Q: The target is the glucose-specific EIIA component of the PTS system from Bacillales.

Target sequence: MFKKLFGKGKEVDKETSVYAPITGEYVIIEDIPDPVFAQKMMGEGFGVNPTDGEVVSPINGKVDNIFPTKHAIGLQADNELELLVHIGLDTVQLDGEGFEVLVESGDIVNVGDPLLRFDLDYIKENAKSVISPIIVTNSDNTSSIAIADDVTSVTKGETKIIDVTMN

Starting minibinder: MEEERRRRRRRFYIRHELFELISSHPDLTEEEKLAAIRKIIALFRGGDSEKAFDYFRDLFKNKKDPDEGFKRVDELIEALL

The two are predicted to dock like this:
């Protein structure tokens, strides 16, 4: 109430919107074909069953870590929200084959900026699944996480899936 | 303080790879996979990440590694230490 009464000045934004990083079919986390992800042991999130191999940033923030095996990227928003974008399942064993990273650790990124490309057909034939989890990895630092449940398809950089409020 | 936080973040990032390898293991039942993962989670939350890595290595010490998945994850652990 008092905020509304006393003005419209900029505030430190504790809210982050997370957009789909990959175009494809939306997968609720419980339907990811890996019980560790599906039981939320890695955190809250969702999956995408991709229709193409371009991966873009789901948030405004920075690239925190790029796995040496190139199948996963960690991102951090300015409010310190941490995300993992994990391409496919059991893809660490590919040792970077089929992946092309387009960014470096420390790079500043906005929603929709390219992060990497992957060879969709190669991953389909050589890994457990192409279904790709997107996970909030520091939920202990969040006060709320709201995840869309009425989505069937997503477009990279356009479809909003998660609203997070940080502590 | 800053150095310790960076080291914890690096070790935390590799946790996902331990879980992925365990979850895909052909010789573990679903119950065994989940039990192993829960133990690793508890060790990380207790600040015992080195014990979590030791447990992971022990879990695989007598197992075949035909796709070299364990070898690659173990190399990631060594690179972060």

A: Every structure and outcome here is predicted, and none comes from a binding measurement.

Q: The first candidate is S24M, in helix 1 of the binder, where Ser24 rests against the target's Asp90. I'm tempted to drop it from the panel. Would that mean missing a better binder?

A: Yes, keep it; it is predicted to bind better and becomes the best design so far. Met24 lies against the target's Val92 and Gln93, probably burying more nonpolar surface. Elsewhere, binder Arg5 and Arg9 gain salt bridges to target Glu80 and Glu82, respectively, and binder Phe12 meets target Met42.

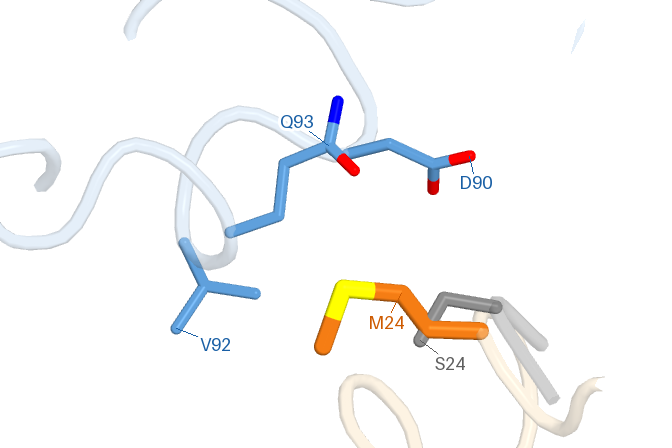
S24M beside target Asp90, Val92 and Gln93, with the old side chain gray, the new one orange and target residues blue. The close-ups each come from a single predicted structure, whose polar contacts are dashed; the text follows the consensus of the predictions, so the two can differ.

Q: H16F/I37V changes His16 in helix 1, which touches target Met42, Phe67 and Leu84, and Ile37 in helix 2, which touches target Met41. Which way does affinity shift?

A: Upward; predicted affinity rises, and both changes carry forward. Phe16 keeps the histidine's partners and adds target Phe37 and His86, while Val37 touches target Val36 and Met41. Phenylalanine plausibly suits this largely hydrophobic patch, though neither change can be credited alone.

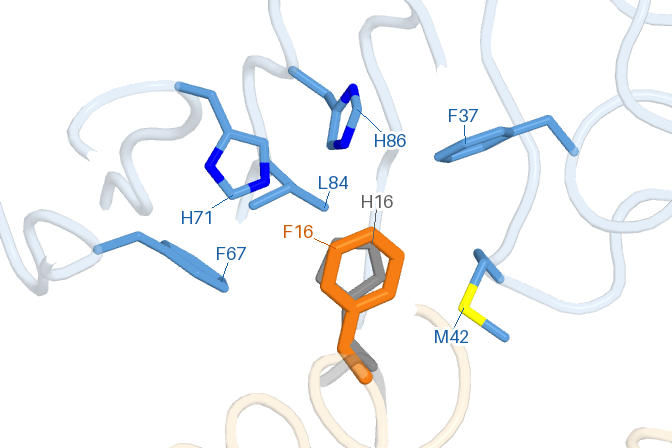
H16F among target Phe37, Met42, Phe67, Leu84 and His86.

Q: Binder Arg38, in helix 2, hydrogen-bonds to target Gln39 and leans on Met41. Is binding gained or reduced with R38K?

A: Neither; predicted binding is about the same, so arginine stays. Lys38 keeps the Met41 contact without the hydrogen bond, suggesting that bond adds little.

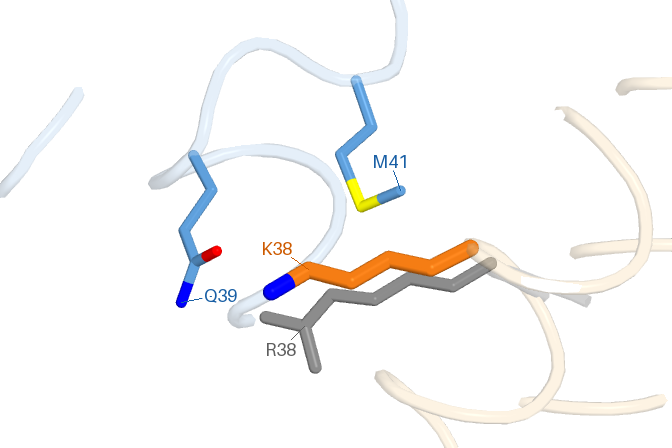
R38K beside target Gln39 and Met41.

Q: E2D/F16K changes binder Glu2, near the like-charged target Glu80, and binder Phe16, in the hydrophobic patch. Would I miss a better binder by dropping it?

A: No, drop it; predicted binding falls steeply, and no reliable bound structure emerges. Burying lysine's charge among nonpolar residues is a likely cause, although the accompanying E2D leaves that uncertain.

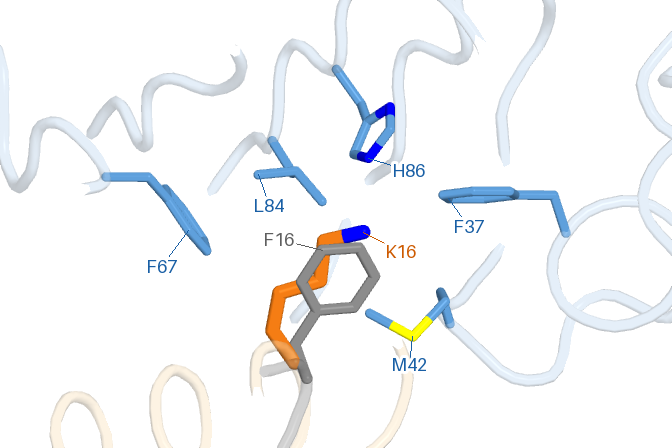
F16K with target Phe37, Met42, Phe67, Leu84 and His86.

Q: In the best design so far, Ser23 of helix 1 hydrogen-bonds to target Asp90. Predict the direction in which S23Y shifts affinity.

A: Downward; affinity is expected to drop. Tyr23 touches target Val36 and gives up the Asp90 bond. A small polar side chain seems to serve better here than a bulky ring.

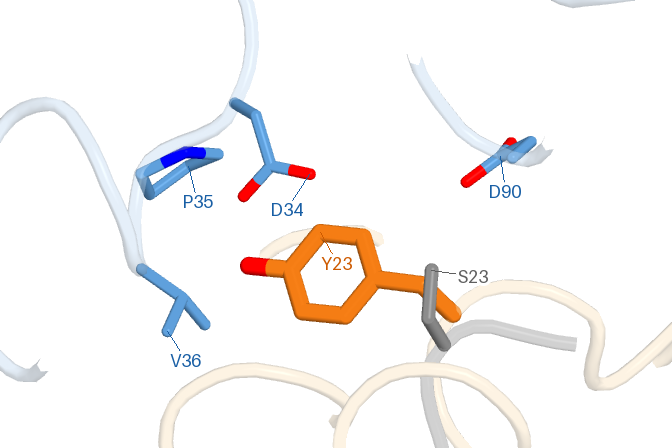
S23Y near target Asp34, Pro35, Val36 and Asp90.

Q: Binder Glu20 hydrogen-bonds to target His71 and His86 and touches Val92, while binder Glu30, in helix 2, only grazes target Pro35. Is binding gained or reduced with E20V/E30Y?

A: Greatly reduced, in the prediction, with no convincing placement on the target. Valine's side chain cannot hydrogen-bond to the histidines, which probably matters more than altering the peripheral Glu30, but the two effects aren't separated.

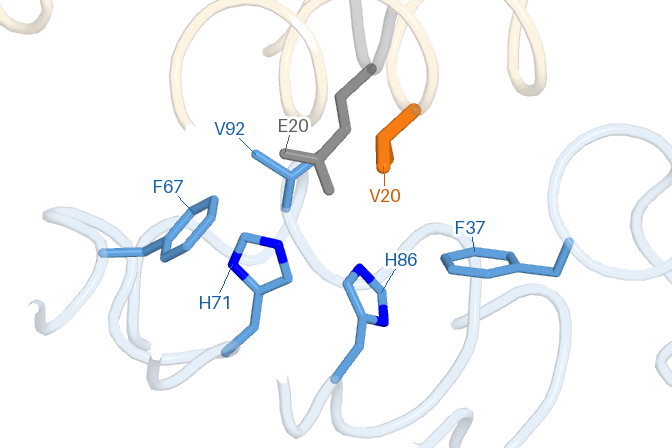
E20V with target His71, His86 and Val92.

Q: Y13H/E30Q/V37A changes Tyr13 in helix 1, which hydrogen-bonds to target Asp64 and contacts Asn65, Phe67 and Gly74. It also replaces binder Glu30, near target Pro35, and binder Val37, against target Val36 and Met41. Would skipping it cost me a better binder?

A: No, skip it; computed binding is far weaker, and the bound arrangement is uncertain. Smaller side chains at positions 13 and 37 may remove support from both helices at once.

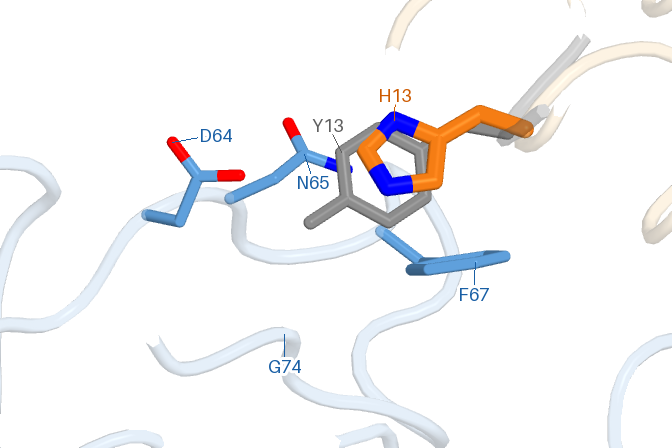
Y13H with target Asp64, Asn65, Phe67 and Gly74.

Q: R9Q/E20R/R38A replaces binder Arg9, salt-bridged to target Asp64 and Glu82; Glu20, bonded to the target histidines; and Arg38, against target Gln39 and Met41. Where does affinity go?

A: Sharply downward, by prediction, leaving no trustworthy complex to inspect. Lost salt bridges and a reversed charge beside the histidines could both contribute, as could shortening residue 38.

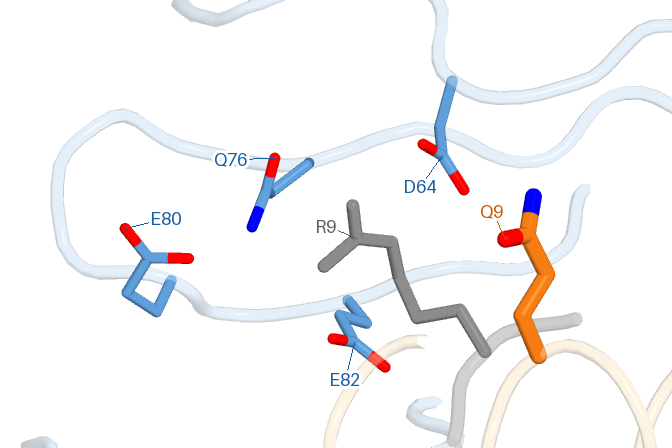
R9Q with target Asp64, Gln76, Glu80 and Glu82.

Q: Along binder helix 1, Arg9 pairs with target Asp64 and Glu82, Phe12 touches target Thr137, and Tyr13 bonds to target Asp64. Is binding gained or reduced with R9I/F12I/Y13M?

A: Reduced, as modelled. Ile9 still touches Asp64, Ile12 meets Thr137, and Met13 lies on target Asn65 and Phe67, but the salt bridges and hydrogen bond disappear. Nonpolar replacements seem poorly matched to this acidic region. Binder Phe19 gains contact with target Val36, while binder Arg5 approaches the like-charged target Lys62.

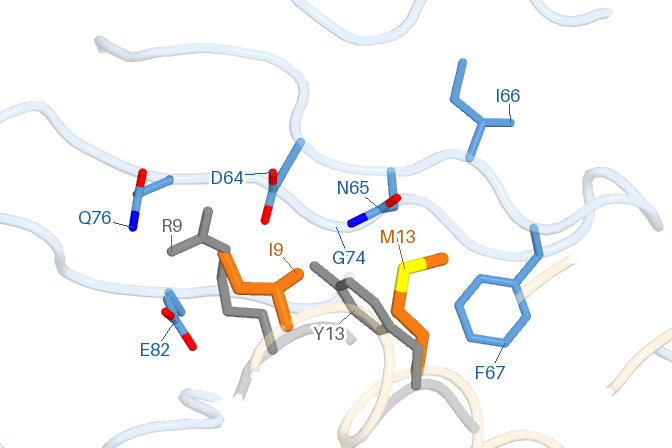
Y13M and R9I near target Asp64, Asn65, Phe67 and Glu82.

Q: E30K/L34N alters binder helix 2, where Glu30 brushes target Pro35 and Leu34 covers target Pro35 and Val36. If I leave it out, do I lose a better binder?

A: No, leave it out; predicted binding declines. Lys30 still only skims Pro35, and Asn34 keeps Pro35 but loses Val36. The loss of leucine's nonpolar cover is the likelier explanation.

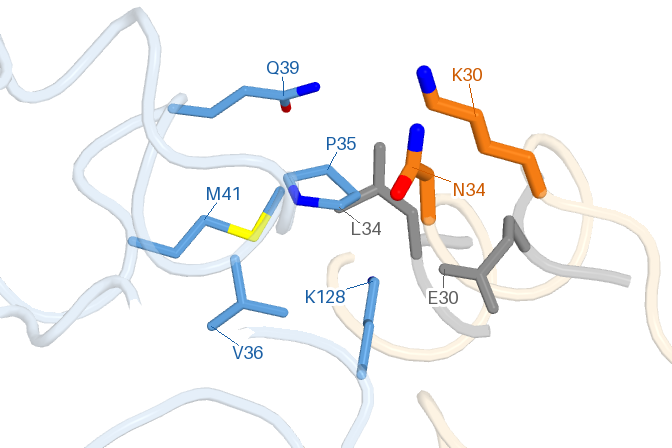
L34N and E30K near target Pro35, Val36, Gln39 and Lys128.

Q: Binder Glu17, in helix 1, lies against target Phe67. In which direction does E17R move affinity?

A: Neither direction; predicted affinity is about unchanged, and Glu17 stays. Arg17 touches the same ring, so the contact may depend on the side chain's carbon stem more than its charge.

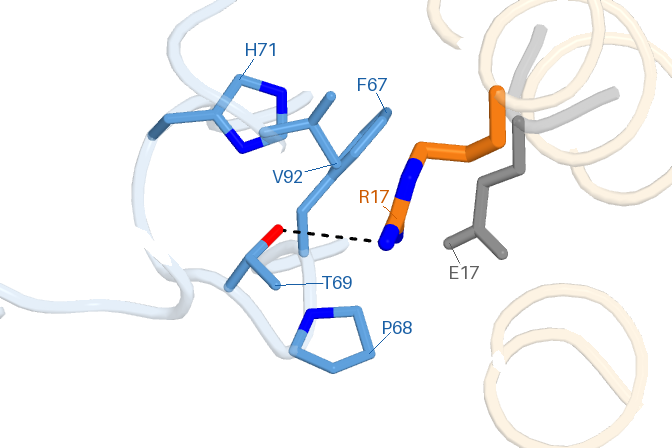
E17R near target Phe67, Pro68 and His71.

Q: Binder Tyr13 bonds to target Asp64 and touches Asn65, Phe67 and Gly74. Is binding gained or reduced with Y13H alone?

A: Reduced, according to the prediction. His13 touches and hydrogen-bonds to Asn65 but loses the other partners. The shorter side chain apparently cannot span this site.

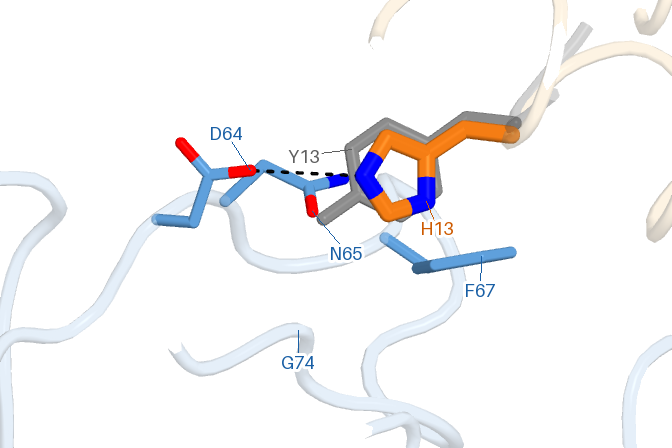
Y13H beside target Asp64, Asn65, Phe67 and Gly74.

Q: R9H/F16Y changes binder Arg9, paired with target Asp64 and Glu82, and binder Phe16, in the hydrophobic patch. I'm tempted to drop it. Would I miss a better binder?

A: No, drop it; binding is expected to decline. His9 hydrogen-bonds to Glu82, but the salt bridges are gone. Tyr16 gains a hydrogen bond to target His86 and loses target Phe37. Weaker charge pairing or a hydroxyl in greasy surroundings could be responsible.

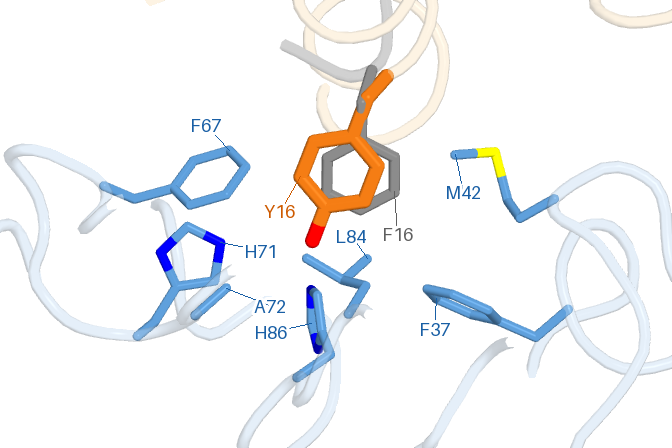
F16Y among target Phe37, Met42, Phe67, Leu84 and His86.

Q: F16V/I41F/D65N changes binder Phe16 in that same patch, Ile41 in helix 2 against target Met41, and Asp65, a binder loop residue with no lasting target contact. Predict the shift in affinity.

A: Upward; predicted affinity rises greatly, making this the best design so far. Val16 keeps only target Met42 and Phe67, while Phe41 reaches target Met41 and Met42. Binder Phe19 gains contacts with target Asp34, Val36 and Phe37, and binder Asn65 has no steady partner. A smaller residue at 16 and a larger one at 41 may let the helices settle more snugly, but no single change is isolated.

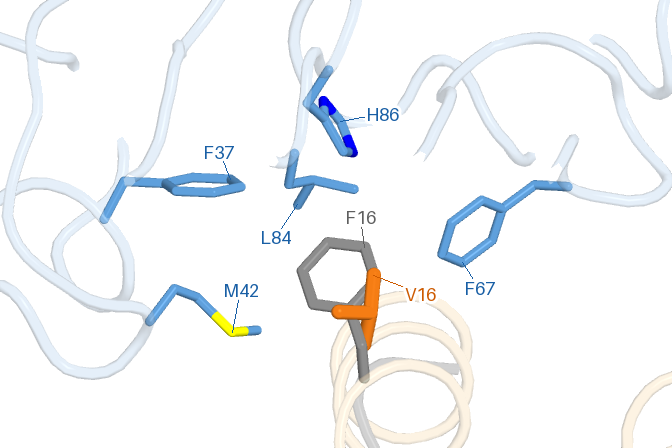
F16V among target Phe37, Met42, Phe67, Leu84 and His86.

Q: Asp67, in a binder loop, makes no consistent contact with the target. Is binding gained or reduced with D67S?

A: Neither; computed binding is about level, so Asp67 stays. Ser67 just brushes target Val92 and Gln93. Binder Met24 gains contact with target Asp90 while binder Phe19 loses target Met42, shifts that may offset each other.

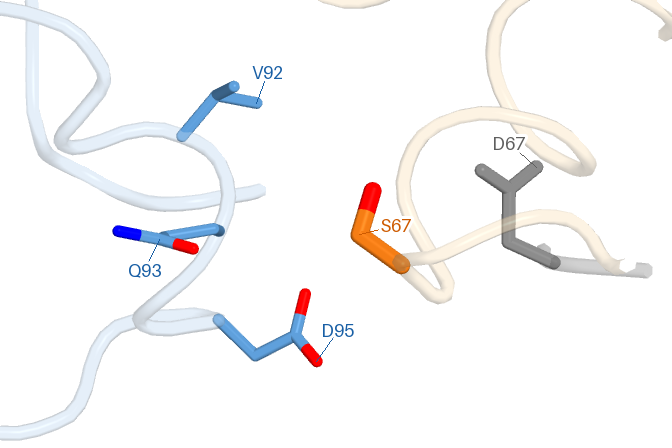
D67S near target Val92, Gln93 and Asp95.

Q: Y13F removes the hydroxyl from binder Tyr13, which hydrogen-bonds to target Asp64. Would discarding it mean missing a better binder?

A: No, discard it; predicted binding weakens. Phe13 retains target Asn65, Phe67 and Gly74 but loses Asp64, and binder Arg9 no longer nestles against that aspartate. This suggests that the hydroxyl itself contributes.

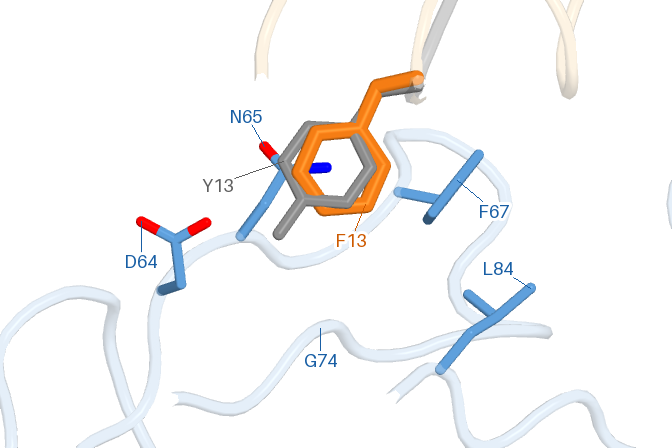
Y13F beside target Asp64, Asn65, Phe67 and Gly74.

Q: R7K/D67S changes binder Arg7 in helix 1 and Asp67 in the loop, neither in steady contact with the target. Which way does affinity move?

A: Neither way; it is predicted to stay about the same, and the changes aren't kept. Neither new residue engages the target consistently, which probably explains the indifference, although binder Phe19 loses target Met42.

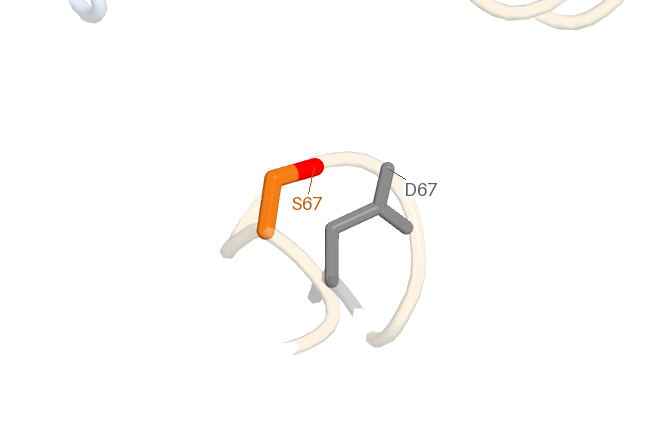
D67S, with no target residue close enough to be drawn.

Q: In the best design so far, Arg38 still bonds to target Gln39 and touches Met41. Is binding gained or reduced with R38K in this setting?

A: Neither; modelled binding is again similar, and Arg38 remains. Lysine preserves the Met41 contact, so the Gln39 bond again looks dispensable.

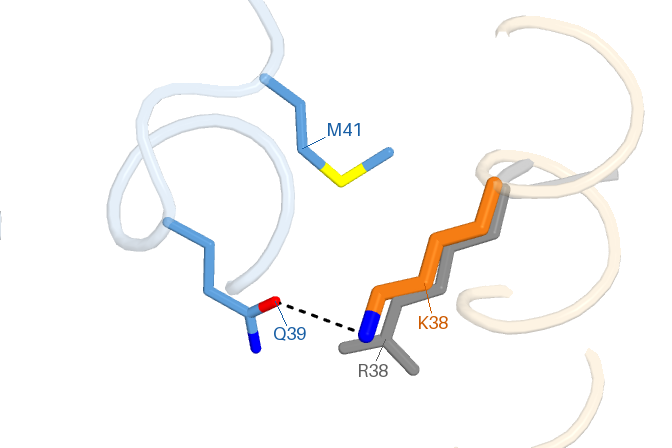
R38K with target Gln39 and Met41.

Q: Which candidate is best overall?

A: The one carrying H16V/S24M/I37V/I41F/D65N relative to the start, with far better predicted binding.

Final sequence: MEEERRRRRRRFYIRVELFELISMHPDLTEEEKLAAVRKIFALFRGGDSEKAFDYFRDLFKNKKNPDEGFKRVDELIEALL

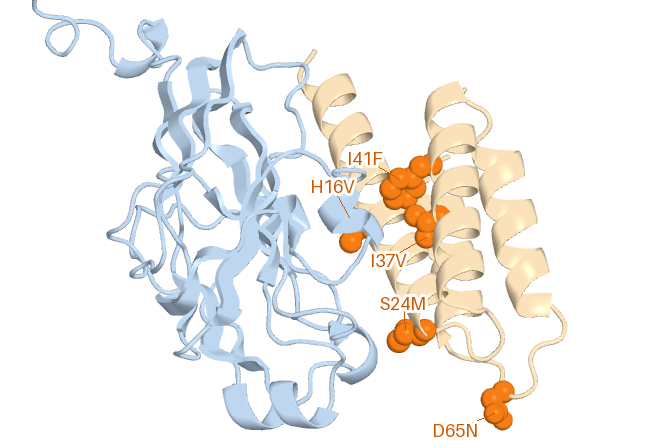
The final complex, with the target pale blue, the binder pale orange and side chains that differ from the start as orange spheres.

Q: What does this target want from a binder?

A: The predictions favor a nonpolar center with specific polar contacts around it. Binder Val16, Phe19, Leu34, Val37 and Phe41 cover the target's Pro35, Val36, Phe37, Met41, Met42 and Phe67, and binder Met24 extends the cover to target Val92. Position 16 appears to need hydrophobic character more than bulk, at least alongside Phe41.

Among the polar contacts, tyrosine at binder position 13 has the clearest support, with its ring on target Phe67 and its hydroxyl bonded to Asp64. The predictions also favor a small Ser23 beside target Asp90. Arg9 facing the target's Asp64 and Glu82, and Glu20 facing its His71 and His86, look valuable too, though that evidence comes from combined changes.

Arginine at 17, lysine at 38 and serine at 67 are tolerated without predicted gain. The candidates fare worse with histidine or phenylalanine at 13 and tyrosine at 23. Less directly, the predictions argue against polar or charged residues at 16 and 34, and against giving up the charges at 9 and 20.